Designing a minibinder against an anti-sigma factor antagonist

A threonine at the end of a helix, flanked by small and hydrophobic residues, marked the binding site on this target, an anti-sigma factor antagonist from Actinomycetes. All structures and binding effects described here were computed, not measured.

Target sequence: MPEPATLASVRVEEPEDGVVVLHVSGELDTTSADELARPLKAHLGGGARSVVVDLGGVRFLGSAGLESLVMGRKLAEEQGVELALVASSRSALRPLQATGLDSVFTIKPTVEEALARG

Starting binder, 63 residues: MRRELSEEDRELLEGLRRDGRRTWEKMSSEEARRFLEAIDKYLREGDESLSESDLEFFRRIKQ

Predicted starting complex, target first:
Amino acid sequence: MPEPATLASVRVEEPEDGVVVLHVSGELDTTSADELARPLKAHLGGGARSVVVDLGGVRFLGSAGLESLVMGRKLAEEQGVELALVASSRSALRPLQATGLDSVFTIKPTVEEALARG
Amino acid sequence: MRRELSEEDRELLEGLRRDGRRTWEKMSSEEARRFLEAIDKYLREGDESLSESDLEFFRRIKQ
């Protein structure tokens, strides 16, 4: 039996040196959260100066996905890396708001705004 | 039979969410996992999903 496809995927983009965008698609639950957690940890610990997690393609953000983000934030603080989330849909914003994480993360409505320097 | 959170417990939850920056900086990794699991149940199932143990935990992290 081939393994079933995961519920989530991540596409990595580096729009400029030291800046990484992780475009997350699908559903983040206990079976798929590692699809976000692994690249997030790798890039936060791998010398990036800024990491953006784009949740624009996320249709479900469960507790395992939120845990991955929380662990990423702790690593980002330890490494001195800027970390921002892109979220504008109810699927991503509601869980962040319900846990109070919307006050903890830098959240922008678009990738363009997350990459903006001001 | 549905049971609702008391007003005190609702204010506890609202306070934790409203002051999220302070709440999250206090928690260990294990406490963070515990909190996320409890809130996920609450969002899916409502007031009845939060046990007294969950509420005691919330009170501890509020302090």

That threonine, target T99, met W24 from the binder's first helix and F35, L36 and I39 from its second. Each variant below changed binder residues in the parent sequence, meaning the best design up to that point, and was compared with it.

1. The first variant combined R21E and W24S in helix 1 with R33I and I39A in helix 2. R21 had hydrogen-bonded to target S103, W24 had lain against target V70, L101 and V104, R33 had formed a salt bridge with target E67, and I39 had touched target A98 and T99. The variant ranked worse. It could not be placed reliably on the target, perhaps because so much packing and polar pairing went at once.

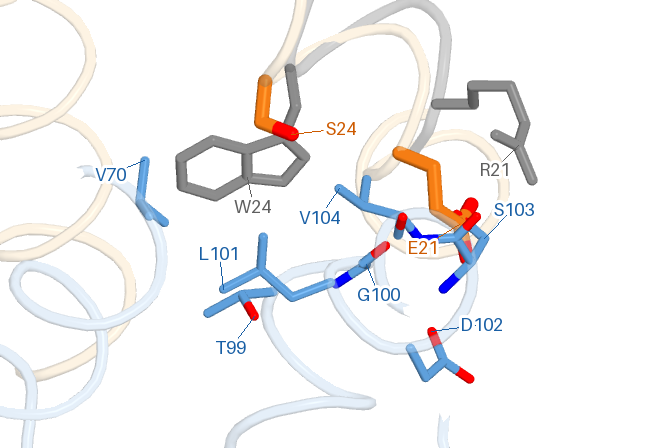
W24S and R21E are overlaid on the earlier pose, with old side chains gray, new ones orange and target residues, including V70, L101, S103 and V104, blue. The close-ups each come from a single predicted structure, whose polar contacts are dashed; only those that persist from model to model count as bonds in the text.

2. F35N replaced a helix 2 ring that rested on target T99. Predicted binding was reduced. No dependable binding position emerged, suggesting that a small polar amide could not stand in for the ring's hydrophobic face.

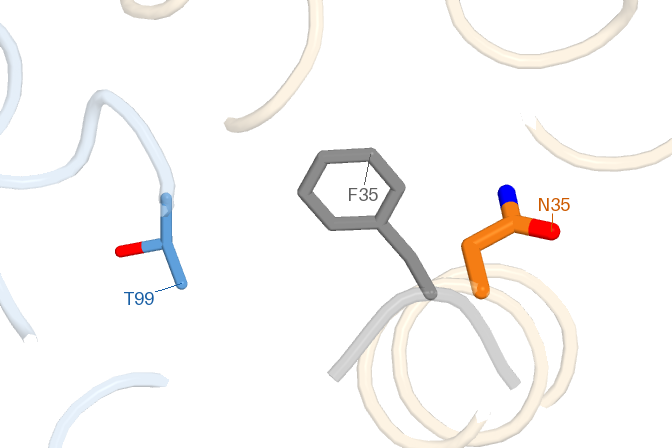
F35N is shown on the earlier pose beside target T99.

3. W24N changed the tryptophan that covered target V70, L101 and V104 and hydrogen-bonded to the backbone of target T99. It ranked worse, and its docking was uncertain. Asparagine can donate a hydrogen bond, but it probably left that nonpolar patch uncovered.

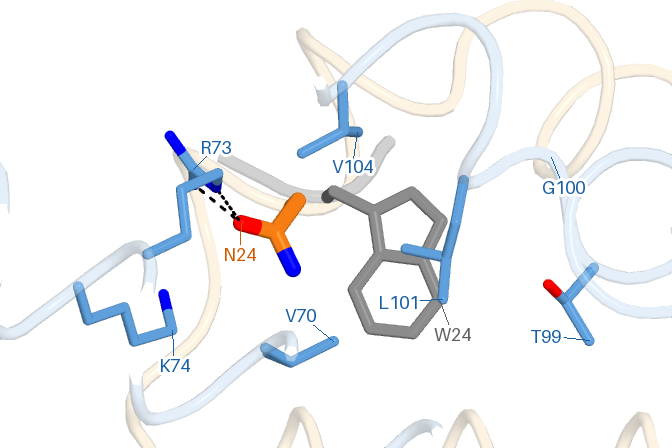
W24N appears with target V70, T99, L101 and V104.

4. F35Y and L36F altered neighbours in helix 2 that both touched target T99, with L36 also reaching target L66 and E67. The pair reduced predicted binding and left the complex poorly defined. The added hydroxyl or the bulkier ring may have crowded the surface around that threonine.

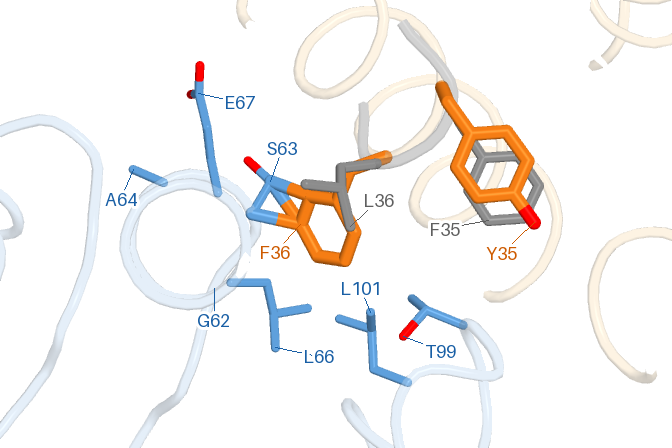
L36F and F35Y are drawn with target S63, L66, E67 and T99.

5. W24M put a flexible hydrophobic chain where the indole had met target V70, L101 and V104. This variant ranked worse, with no clear binding mode. Hydrophobicity alone seemed insufficient, since methionine lacks both the broad ring and its hydrogen-bond donor.

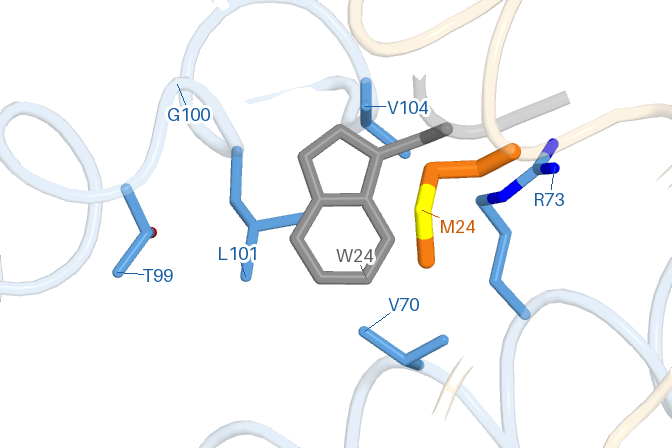
W24M is shown among target V70, T99, L101 and V104.

6. R17P in helix 1 and L43H in helix 2 replaced two residues that leaned on target A98. Predicted binding was reduced, and the binder's placement became unreliable. Proline may have disturbed the helix, or histidine may have been too polar for the alanine's methyl group.

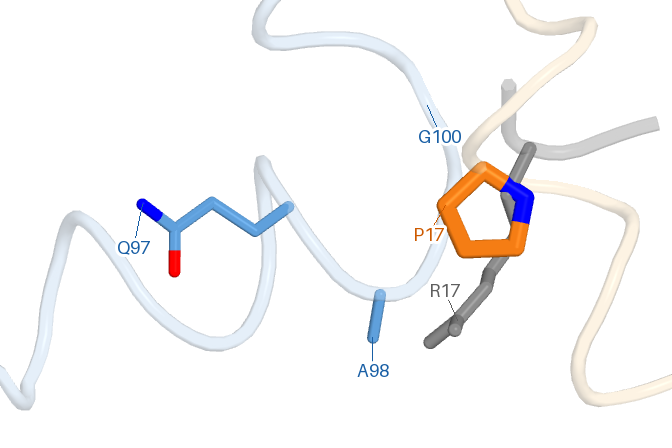
R17P appears near target Q97, A98 and G100.

7. W24I was paired with M27Q, changing the tryptophan on the target's hydrophobic patch and a loop residue with a backbone hydrogen bond to target K74. The result ranked worse and gave no trustworthy complex. Loss of the indole was a plausible cause, given variants 3 and 5, though M27Q was not tested separately.

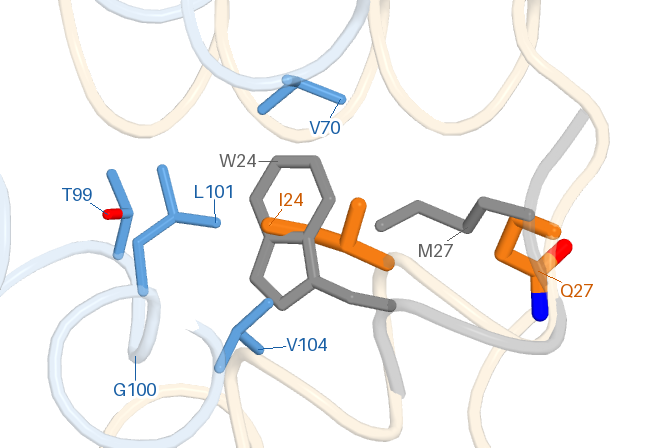
W24I and M27Q are superimposed on the earlier pose with target V70, L101 and V104.

8. R17Y and L36F introduced rings where arginine had touched target A98 and leucine had touched target L66, E67 and T99. Together they reduced predicted binding, leaving no settled orientation. Sharing L36F with variant 4 hinted at limited room there, without proving it.

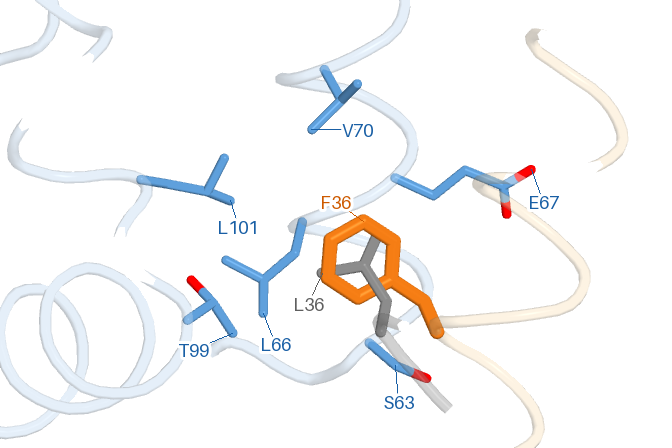
L36F is drawn with target L66, E67, V70 and T99.

9. Y42F and L43M changed adjacent helix 2 residues. Y42 had no lasting target contact, while L43 touched target A98. Predicted binding was greatly improved, and this variant became the parent sequence. F42 still made no regular contact, but M43 lay across target R94, P95 and A98. Methionine's longer, unbranched chain probably fitted that helix surface well, although Y42F may also have contributed.

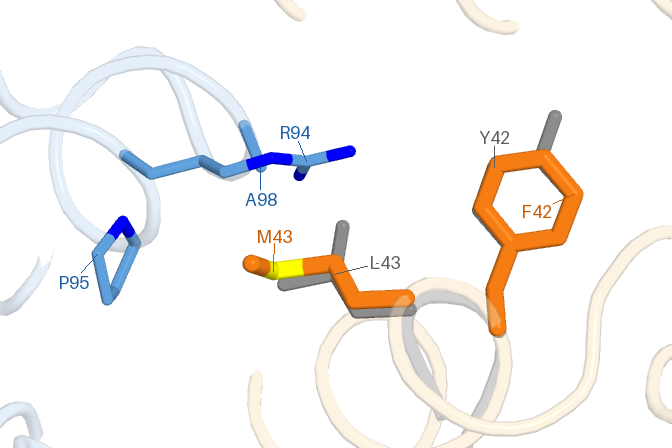
L43M and Y42F are shown with target R94, P95 and A98.

10. G15A, I39Y, M43L and K62A spanned all three binder helices. I39 had contacted target A98 and T99, and M43 target R94, P95 and A98, while the other two had no consistent partners. The variant ranked far worse and could not be docked with confidence. An oversized tyrosine and the loss of methionine were both plausible causes.

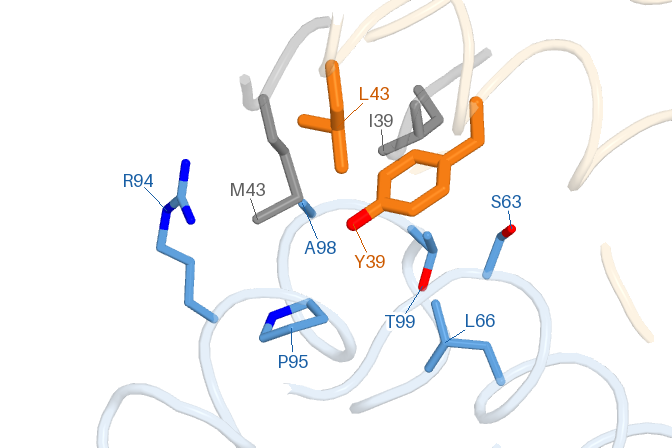
I39Y and M43L appear with target R94, P95, A98 and T99.

11. M27L, S29E, D40E and K62Y came together. In the parent sequence, helix 2 residues S29 and D40 respectively hydrogen-bonded to target K74 and touched target S63, while M27 and K62 made no persistent contact. The variant ranked better, and all four changes were carried forward. E40 lay against target G62 and S63, hydrogen-bonding to the serine's side chain and backbone. E29 touched target M71 but sat near the like charge of target E67, and L27 and Y62 had no steady partners. Glutamate's extra reach at position 40 was a likely, though unisolated, explanation.

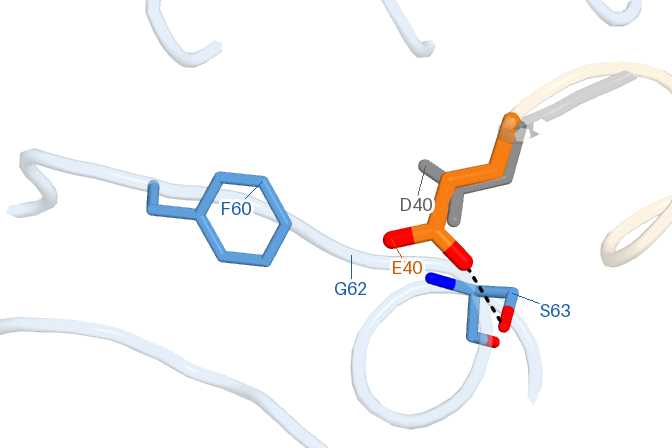
D40E is shown beside target F60, G62 and S63.

12. M43L alone restored leucine where methionine had covered target R94, P95 and A98. Predicted binding was reduced. Leucine touched the same residues and even added a backbone hydrogen bond to target R94, so the contacts did not explain the result. The comparison did isolate a preference for methionine, possibly because an unbranched chain adapts more easily.

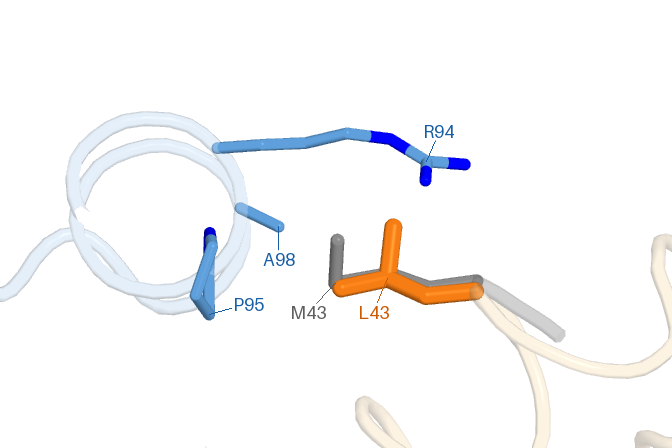
M43L is drawn against target R94, P95 and A98.

13. T23V swapped a hydroxyl for a methyl at a helix 1 position with no stable target contact. It ranked better and joined the parent sequence. V23 likewise had no regular partner, so the interface offered no explanation. Better packing within the binder, next to W24, was one possibility.

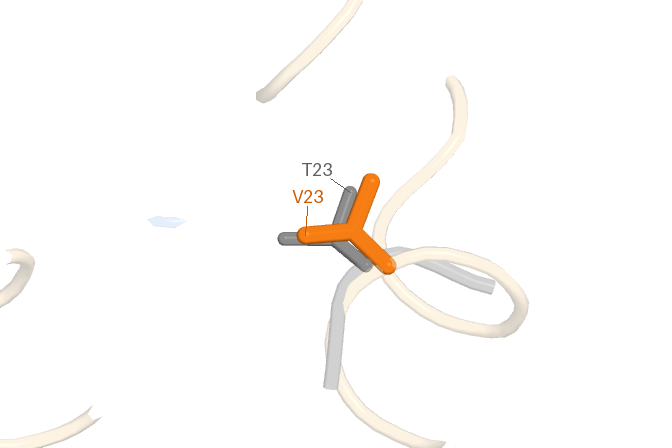
T23V is shown with no target residue close enough to draw.

14. R17N, G20K and R21Y in helix 1 accompanied I39V. R17 had rested on target Q97 and A98, G20 had grazed target G100, S103 and V104, R21 had hydrogen-bonded to target S103, and I39 had met target A98 and T99. Predicted binding was sharply reduced. K20 now pressed on target A98, T99 and G100, and V39 kept the isoleucine's partners, but N17 lost contact and Y21 only skimmed the surface. Losing the arginine interactions, or crowding the space left by glycine, may have been responsible.

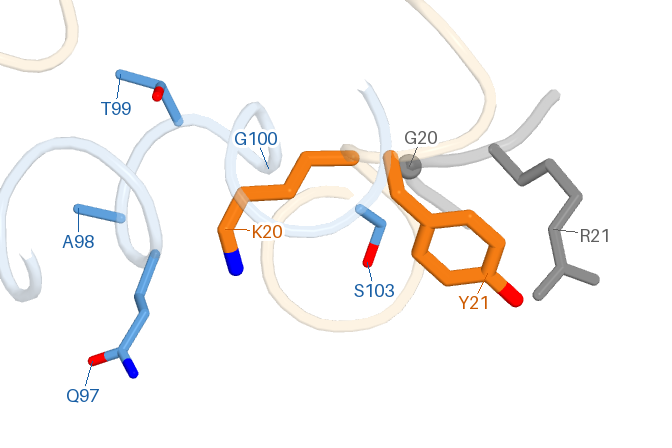
G20K and R21Y appear near target A98, T99, G100 and S103, with the old binder overlaid on the new pose.

15. L16F, I39Y, M43D and S49I were combined. L16 in helix 1 had brushed target T99 and G100, I39 and M43 had covered target R94, P95, A98 and T99 between them, and loop residue S49 had no fixed partner. This variant ranked far worse. F16, Y39 and I49 matched their predecessors' contacts, while D43 traded packing for a salt bridge with target R94. Elsewhere, binder E25 gained a salt bridge with target R73, but L36 lost target T99 and E40 lost its bond to the backbone of target S63. The new charge pairs apparently did not compensate for a poorer fit along helix 2.

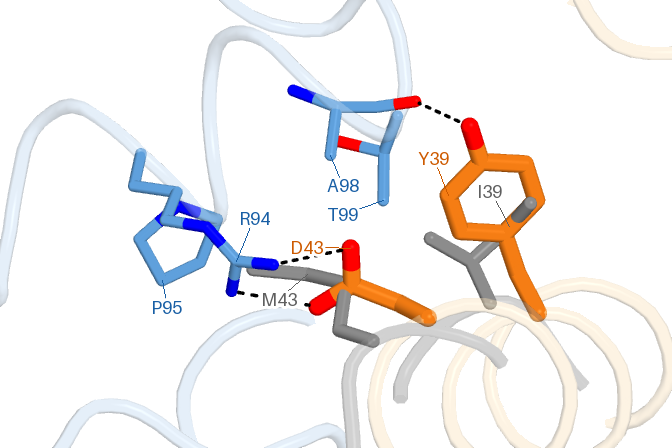
I39Y and M43D are shown with target R94, P95, A98 and T99.

16. E29V, F35Y, L36F and M43D all fell in helix 2. E29 had touched target M71, F35 target T99, L36 target S63, L66, E67 and T99, and M43 target R94, P95 and A98. Predicted binding was greatly reduced, with no credible arrangement of the two chains. Extra bulk in the centre and a charge replacing methionine probably outweighed any relief of repulsion from target E67.

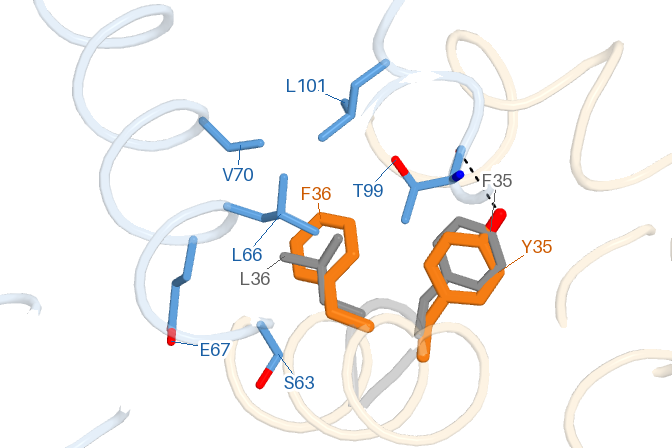
L36F and F35Y appear among target S63, L66, E67 and T99.

The best design was variant 13, which ranked far better than the start and had a confidently predicted interface. It carried T23V, M27L, S29E, D40E, Y42F, L43M and K62Y.

Final binder: MRRELSEEDRELLEGLRRDGRRVWEKLSEEEARRFLEAIEKFMREGDESLSESDLEFFRRIYQ

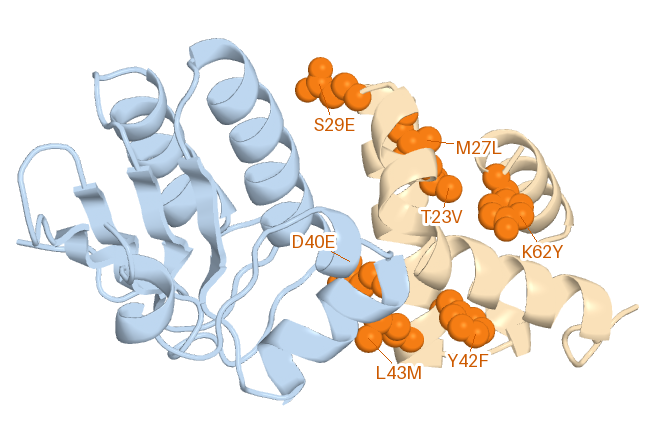
The whole final complex shows the target in pale blue, the binder in pale orange and the side chains that differ from the start as orange spheres.

The predictions favored a closely fitted hydrophobic face around target A98 and T99. On the binder, that meant tryptophan at 24 for broad packing and a backbone hydrogen bond, phenylalanine at 35, and flexible methionine at 43, each supported by single changes. Medium-sized aliphatic residues at 36 and 39 completed the face, although they were varied only in combination.

Around that core, the favored binder had R17 against target Q97 and A98, R21 bonded to target S103, R33 paired with target E67, and E40 reaching target S63. Valine was preferred at 23, outside the interface. The predictions argued against shrinking W24, making F35 polar or replacing M43, and, less certainly, against aromatic rings at 36 or 39 and proline in helix 1.